# Designing a nanobody against a bacterial acyl carrier protein

The target is a bacterial acyl carrier protein associated with serine palmitoyltransferase.

Target sequence: MNEYQTILEALTEILQPYVPEGQAVNKDTDLVADLGLDSLKVMKILESAEDRFDISIPLNVLPDVRTVNDFVLQIKNLDGSG

Starting nanobody, numbered sequentially along the chain: QVQLQESGGGLVQPGGSLRLSCAASGSIFPPDIMGWYRQDPGKGRELVALILIGGATKYAGSVKGRFTISRDNAKNTVYLEMSSLKPEDTAVYYCNALLLEEYKGWEQFWGQGTQVTVSS

Folding the sequences together gives this model.
Amino acid sequence: MNEYQTILEALTEILQPYVPEGQAVNKDTDLVADLGLDSLKVMKILESAEDRFDISIPLNVLPDVRTVNDFVLQIKNLDGSG
Amino acid sequence: QVQLQESGGGLVQPGGSLRLSCAASGSIFPPDIMGWYRQDPGKGRELVALILIGGATKYAGSVKGRFTISRDNAKNTVYLEMSSLKPEDTAVYYCNALLLEEYKGWEQFWGQGTQVTVSS
């Protein structure tokens, strides 16, 4: 499984507690419009991602993160060696 | 349009204290998230602290226990109380605000920055 797919699957697991029952999550899911996340939920999701991927995610990336795909790409960019 | 104005920076000796302030104007609603980032020349901006409209906070590990963030929603102002300052805290400190717009997502605003210099 490639790096992108690994991150996507992990992120999808992290998002599940916030997804309405019966709703699918995929790379095109809009975090605000489709999932209705507020600032507290977003903060908790970011903390879970930081723990899962052992990275630091600054909130100033949020304007660049609209969909799940955008979020995966930000995690991939932050999860460089070092 | 939202504008952020920082104040309170300056030169201080190691072990000293400073209080930064950042007032947000141009919005009738308090920003969802306000915070402080800092930047050394040639590097990206590093999170220092943030505070949500409901009062929840997050700190960078390097400042935890030494810095305290707070906000006054009536004044649309965020504060950073910095104590036990170290030379490593020397940077330009930027105020940051994030507004969540339901159908457009997050909109971000930055202040112009205030210099903090910790030097013996």
């Amino acid at each position: 499984m490639n790096e992108y797919q690994t991150i996507l699957e992990a992120l999808t697991e992290i998002l599940q507690p916030y997804v309405p029952e019966g709703q699918a999550v995929n790379k095109d899911t809009d975090l605000v419009a489709d999932l209705g996340l507020d600032s507290l939920k977003v903060m908790k999701i970011l903390e879970s991602a930081e723990d899962r991927f052992d990275i630091s995610i600054p909130l100033n990336v949020l304007p660049d993160v609209r969909t799940v795909n955008d979020f995966v790409l930000q995690i991939k960019n932050l999860d460089g060696s070092g | 349009q939202v504008q952020l104005q920082e104040s309170g920076g300056g030169l201080v000796q190691p072990g000293g204290s400073l209080r930064l302030s950042c007032a947000a104007s141009g919005s009738i609603f308090p920003p969802d998230i306000m915070g402080w980032y800092r930047q050394d020349p040639g590097k990206g901006r590093e999170l220092v602290a943030l505070i949500l409209i409901g009062g929840a906070t997050k700190y960078a590990g390097s400042v935890k226990g030494r810095f305290t963030i707070s906000r006054d929603n009536a004044k649309n102002t965020v504060y950073l109380e910095m104590s036990s300052l170290k030379p490593e805290d020397t940077a330009v400190y930027y105020c940051n605000a994030l507004l969540l717009e339901e159908y457009k997502g997050w909109e971000q605003f930055w202040g112009q920055g205030t210099q903090v210099t910790v030097s013996s």

Every structure and every change in binding described here comes from computation, not from measurement.

1. What does D32->S + L98->E do to the starting nanobody? It is predicted to weaken binding greatly. Binder D32 in CDR1 only grazes target S39, whereas L98 in CDR3 rests against target L59 and P63. The mutant has no reliable pose, but a charged glutamate probably suits that nonpolar patch poorly. The starting design remains the template, the best design so far, from which each mutant is made.

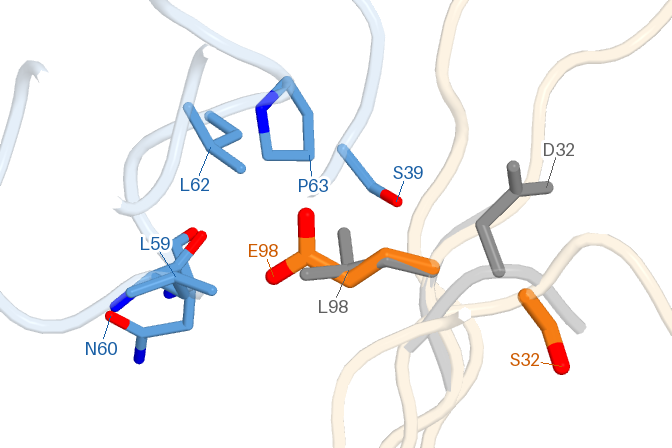
L98->E + D32->S laid onto the template's pose, with old side chains gray, new ones orange, and target S39, L59, N60, L62 and P63 blue. These views use one predicted model apiece and draw its polar contacts as dashes; only those that persist from model to model count as bonds in the text.

2. How does L50->I + L98->M fare? Predicted binding is essentially unchanged. In CDR2, isoleucine meets target M43 and L59 just as leucine does, while M98 keeps target L59 and P63 and also reaches L62. Both sites appear to accept another hydrophobic side chain of similar size, although the added contact brings no clear gain. Neither substitution is kept.

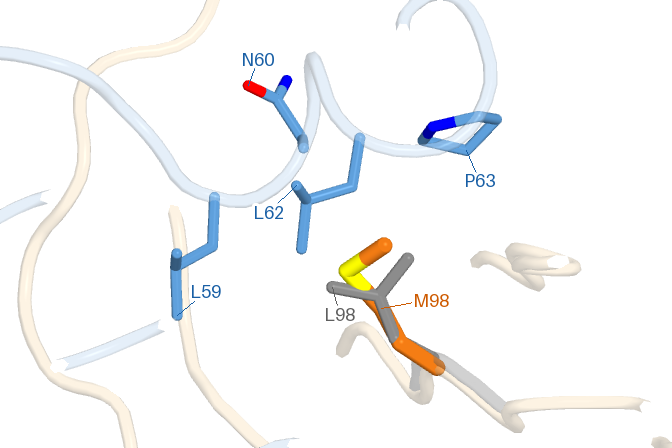
L98->M beside target L59, N60, L62 and P63.

3. What follows from I33->T + L100->I? The calculation disfavors it. In the template, CDR1 residue I33 lies against target S39 and L59, and CDR3 residue L100 against target V32 and D38. Threonine adds polarity at one site, and isoleucine moves a branch toward the backbone at the other. Either could disturb the fit, but the mutant cannot be placed with confidence.

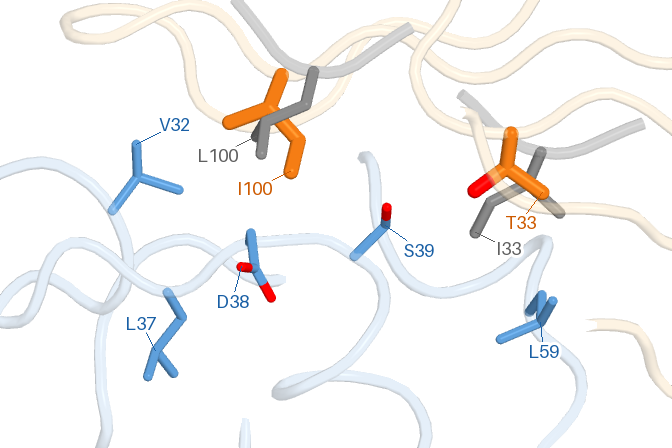
L100->I + I33->T with target V32, L37, D38, S39 and L59.

4. Does L100->F + E101->L help or hurt? This pair is predicted to weaken binding and is dropped. Binder L100 touches target V32 and D38, while its neighbor E101 has no stable partner. An aromatic ring may be too bulky for the leucine's place, though without a dependable pose that remains a guess.

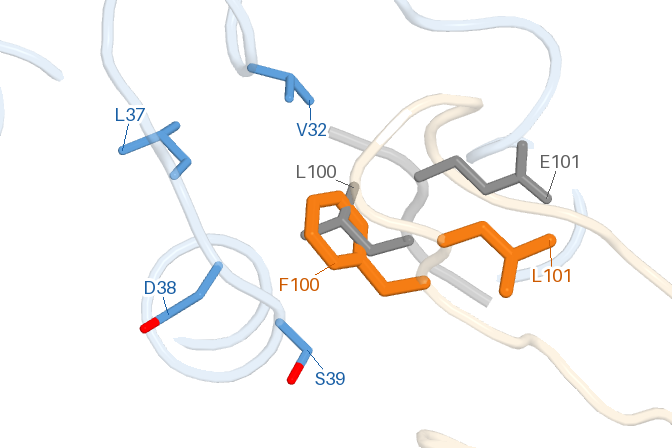
L100->F + E101->L near target V32, L37, D38 and S39.

5. What happens with L98->F + K104->G? The calculation favors it, and it becomes the template. F98 keeps target L59 and trades P63 for N60 and L62. Further along CDR3, K104's backbone hydrogen bond to target R66 gives way to a faint touch from glycine. Binder K58 also loses its salt bridge to target E50, and binder Q108 its contact with target P63. The broad ring may cover this helical patch better, or glycine may relax the loop; the pair does not tell us which.

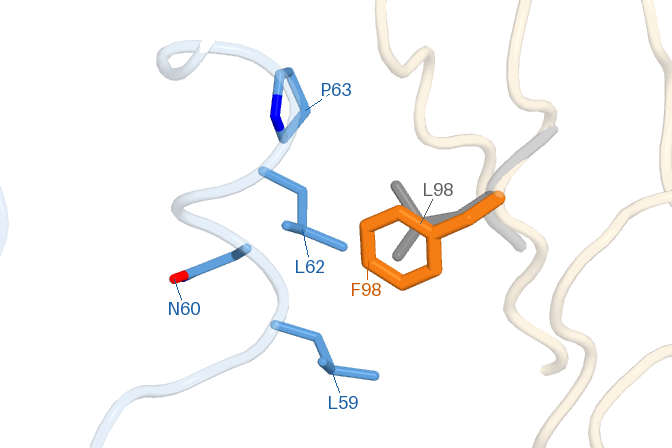
L98->F beside target L59, N60, L62 and P63.

6. Where does L52->Y + W106->Y lead? Binding is predicted to weaken sharply, so the template stands. L52 in CDR2 normally sits against target L40 and M43, and W106 in CDR3 spans target S39, V42 and L62. No trustworthy pose emerges for the mutant. Tyrosine brings a hydroxyl to both largely nonpolar sites, and being larger than leucine and smaller than tryptophan, it may fit neither.

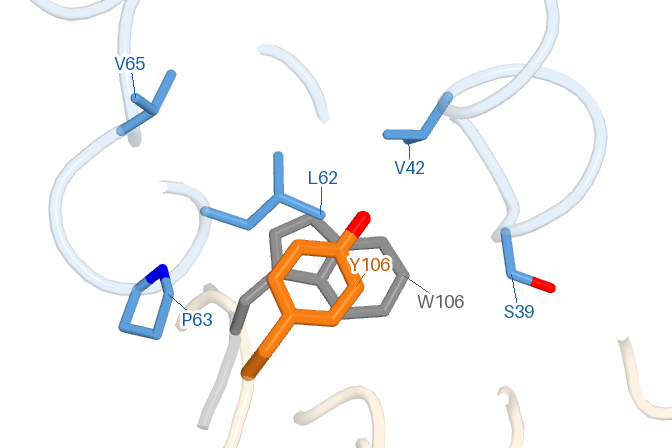
W106->Y with target S39, V42, L62, P63 and V65.

7. What is the effect of I33->L + F98->P? It is strongly disfavored by the calculation. The template's I33 contacts target S39 and L59, and its F98 covers target L59, N60 and L62; the mutant's placement is uncertain. Proline removes the aromatic surface and constrains the backbone, a plausible cost, but the reshaped side chain at 33 may also contribute.

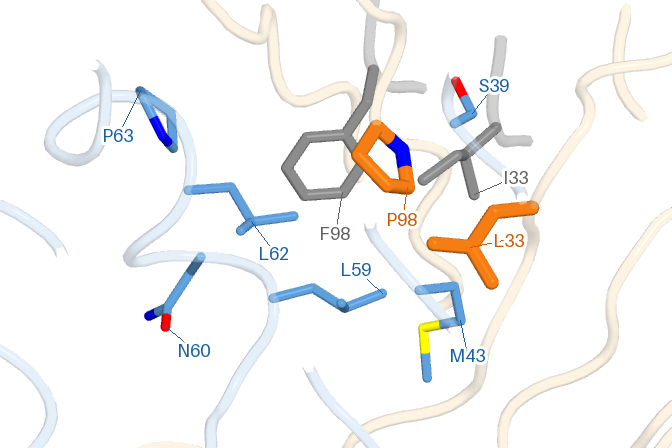
F98->P + I33->L with target S39, M43, L59, N60, L62 and P63.

8. How does the template respond to D32->E + L52->M? Predicted binding weakens. Where binder D32 hardly reaches target S39, the longer E32 presses against it and hydrogen bonds to both its side chain and its backbone. M52 retains target L40 and M43 and adds S39. These richer contacts do not explain the loss, though ordering flexible side chains and stripping water from a carboxylate can both be costly.

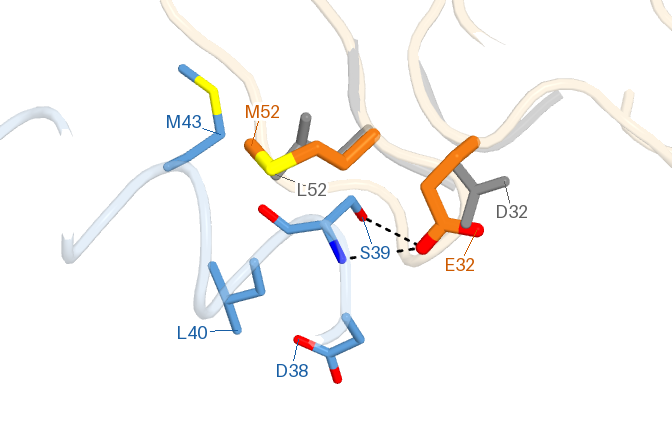
L52->M + D32->E beside target D38, S39, L40 and M43.

9. What comes of L50->F + Y103->L? The calculation finds little difference, and the template is retained. F50 adds target L59 to the existing M43 contact, and L103 in CDR3 preserves tyrosine's backbone hydrogen bond to target R66. Binder D32 and I33 also gain contacts with target S39 and M43, respectively. Position 50 seems to have room for a ring, while 103 seems not to need one.

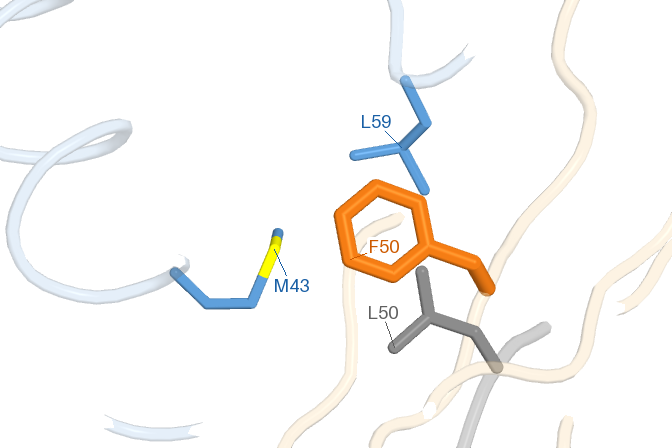
L50->F next to target M43 and L59.

10. Does P31->F + Y103->G shift the balance? It is predicted to strengthen binding, and both substitutions enter the template. Neither proline nor phenylalanine at CDR1 position 31 contacts the target consistently, and G103 makes the same backbone hydrogen bond to target R66 as tyrosine. The contacts leave the gain unexplained; a change in the shapes the loops prefer is one possibility.

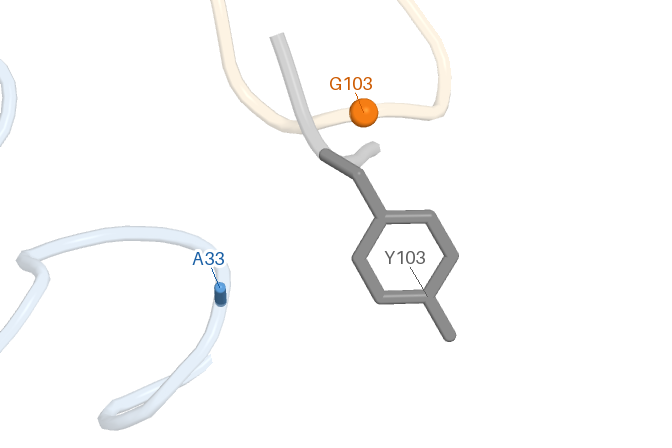
Y103->G near target A33.

11. What about I33->L + L100->V? The calculation heavily disfavors this mutant. Binder residue 33 switches from target L59 to M43, while the shorter V100 still touches target V32. Both substitutions preserve hydrophobic character, so shape is the likelier issue: leucine may be a poor stand-in beside target L59, or valine may fill its site less fully.

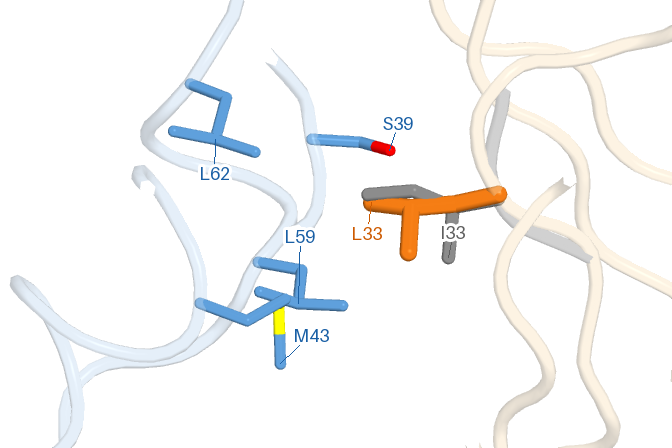
I33->L among target S39, M43, L59 and L62.

12. How does K58->N + G105->A compare with the template? It is predicted to weaken binding. In the current template, CDR2 residue K58 again forms a salt bridge with target E50, whereas the short, neutral asparagine only skims target E47. Binder residue 105 brushes target R66 as either glycine or alanine. Losing the charge pair is a reasonable explanation, although alanine could also restrict CDR3.

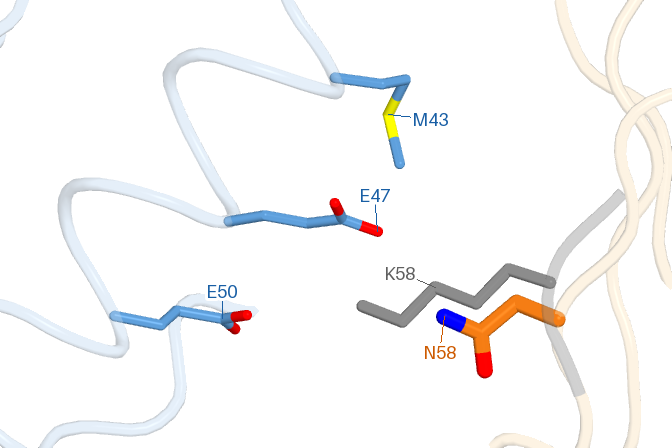
K58->N with target M43, E47 and E50.

13. What does F29->S + E107->T bring? The pair is favored by the calculation and is carried forward as the template. Neither position 29 in CDR1 nor 107 in CDR3 holds a lasting contact with the target, before or after, so the contacts offer no explanation. The effect may be indirect, through loop conformation or the removal of a negative charge from a binder facing an acidic protein.

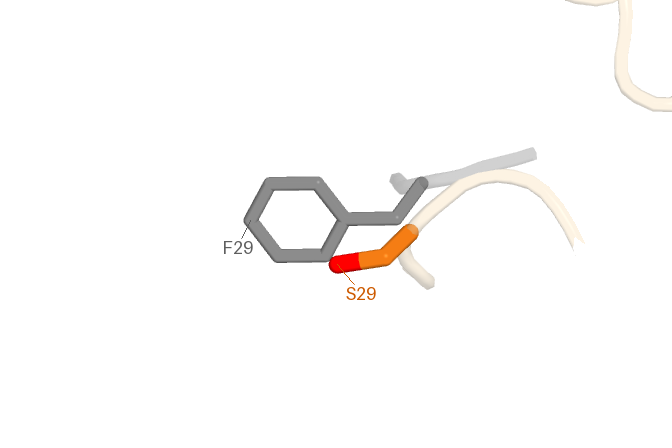
F29->S, with no target residue near enough to be drawn.

14. Is L50->I + L100->F a gain or a loss? A large loss of binding is predicted. I50 keeps target M43 and adds L59, while F100 leaves target V32 for D38, S39 and V42. Elsewhere, binder K58, W106 and Q108 pick up target E50, V32 and P63, respectively, and binder F98 loses target N60. Because I50 is tolerated in mutant 2, suspicion falls on the ring at 100, which may push CDR3 into a poorer arrangement.

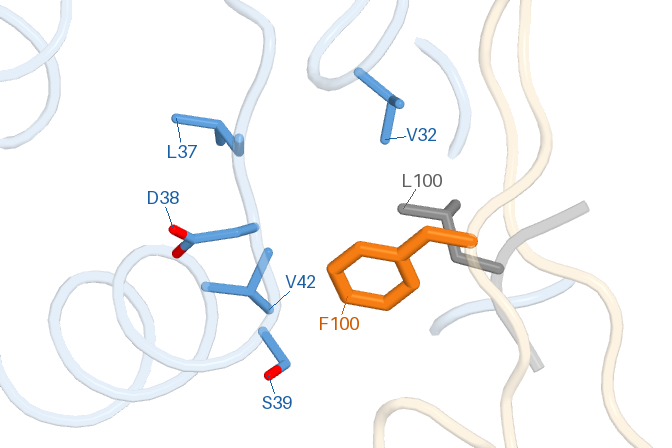
L100->F among target V32, L37, D38, S39 and V42.

15. What results from I33->F + G104->A? It is strongly disfavored by the calculation. F33 contacts target S39 and L62 in place of L59, which binder L50 now touches. In this template G104 makes a backbone hydrogen bond to target R66, and alanine preserves it. The bulky ring may misfit at 33, or the added methyl group may strain the loop despite the surviving bond.

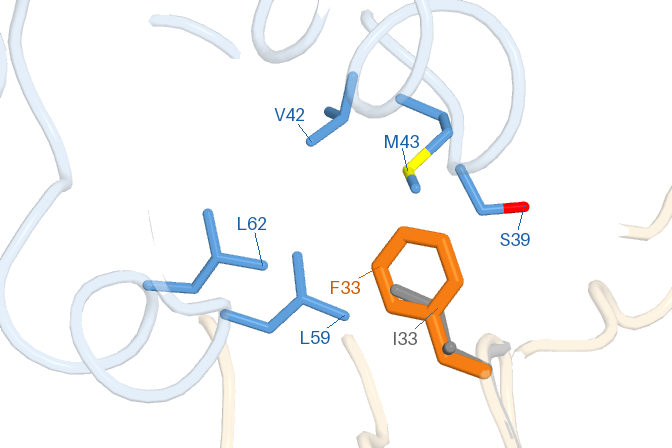
I33->F with target S39, V42, M43, L59 and L62.

16. What if F98->L + G104->K restores two starting residues? The reversal is predicted to weaken binding markedly. L98 returns to target L59 and P63, giving up N60 and L62, and both binder residues 103 and 104 lose their backbone hydrogen bonds to target R66. Binder Y37 now touches target N60 and hydrogen bonds to its backbone, and binder L50 reaches target L59, but these gains do not compensate. This supports F98 and G104 as a pair, still without separating them.

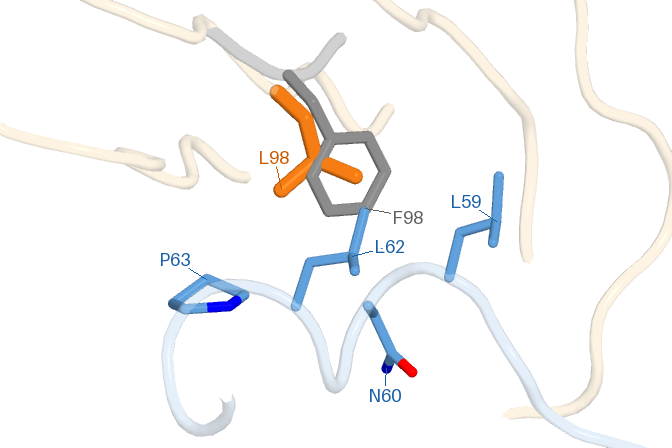
F98->L beside target L59, N60, L62 and P63.

17. How does D32->E + L52->K turn out? Predicted binding falls steeply. The template's D32 scarcely meets target S39, while its L52 nestles against target S39, L40 and M43. The mutant yields no convincing pose. Mutant 8 pairs the same glutamate with methionine and loses less, though on an earlier template, which suggests that a charge at 52 is especially unwelcome on this nonpolar surface.

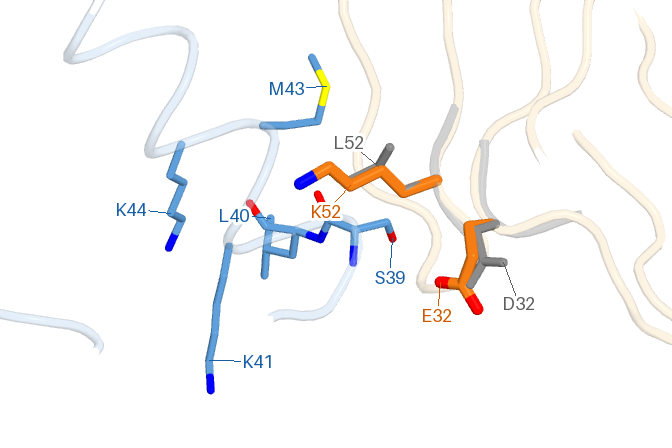
L52->K + D32->E laid onto the template's pose, with target S39, L40, K41, M43 and K44.

18. What does the calculation make of I33->V + G104->I? It disfavors the pair by a wide margin. I33's contact with target L59 shrinks to valine's light touch on target M43 and L59. I104 keeps the backbone hydrogen bond to target R66, and binder D32 settles against target S39. Valine may be too short for its site, and a branched residue at 104 may hinder a turn that glycine allows.

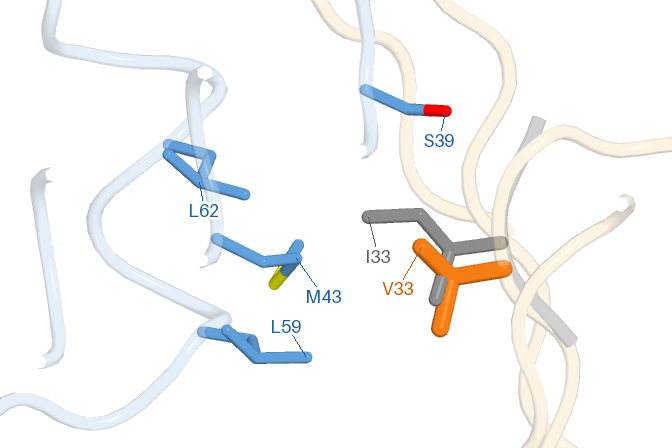
I33->V among target S39, M43, L59 and L62.

19. Which way does L50->S + G103->P go? It is predicted to weaken binding substantially and is discarded. The small, polar serine loses target M43 and only grazes L59, and binder I33 also slips off target L59. Proline, which has no backbone NH and little freedom to bend, loses the hydrogen bond to target R66. Either the thinner hydrophobic cover or the altered loop could account for the result.

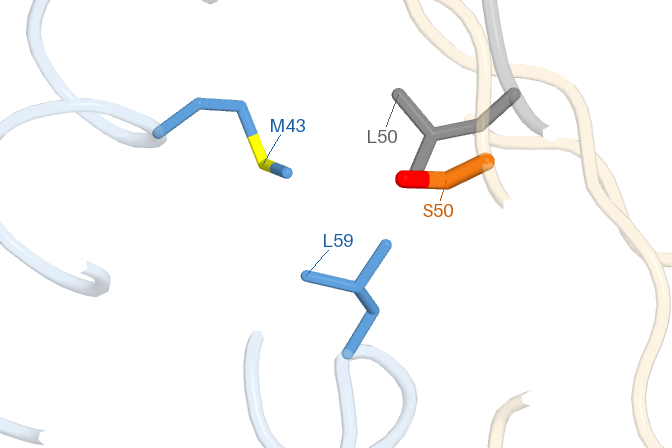
L50->S next to target M43 and L59.

The best design overall is mutant 13, which carries F29->S + P31->F + L98->F + Y103->G + K104->G + E107->T. It is predicted to bind far better than the starting nanobody, and its interface is modelled with moderate confidence.

Final sequence: QVQLQESGGGLVQPGGSLRLSCAASGSISPFDIMGWYRQDPGKGRELVALILIGGATKYAGSVKGRFTISRDNAKNTVYLEMSSLKPEDTAVYYCNAFLLEEGGGWTQFWGQGTQVTVSS

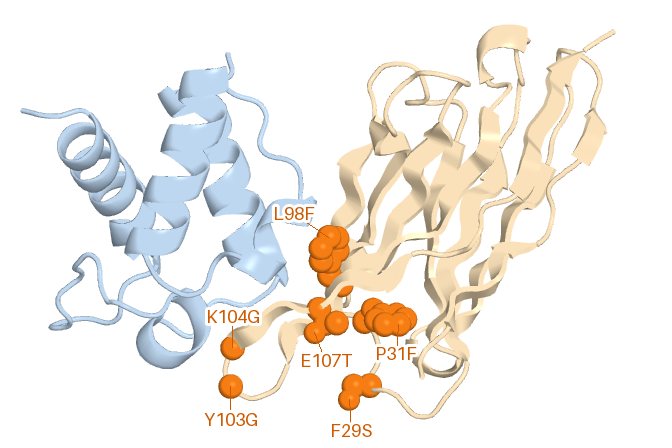
The whole final complex, with the target pale blue, the binder pale orange, and side chains that differ from the start as orange spheres.

What does this target want from a binder? The predictions favor well-fitted hydrophobic side chains over its helical surface. Binder I33 meets target L59, binder L50 and L52 share target M43, and L52 extends to target S39 and L40. In CDR3, F98 covers target L59, N60 and L62, W106 covers target S39, V42 and L62, L100 meets target V32, and Q108 rests on target N60. Position 50 appears to accept several sizable nonpolar residues, whereas every mutant that replaces I33, L52, L100 or W106 is disfavored.

The predictions also favor glycines at binder positions 103 and 104, where the backbone engages target R66, and keeping binder K58 near target E50, although that salt bridge comes and goes. Binder S29, F31 and T107 accompany gains without steady contacts of their own. The calculations argue against charge at 52 or 98, small polar residues at 33 or 50, rings at 33 or 100, and proline at 98 or 103. Since the substitutions all come in pairs, each preference for a single position is an inference.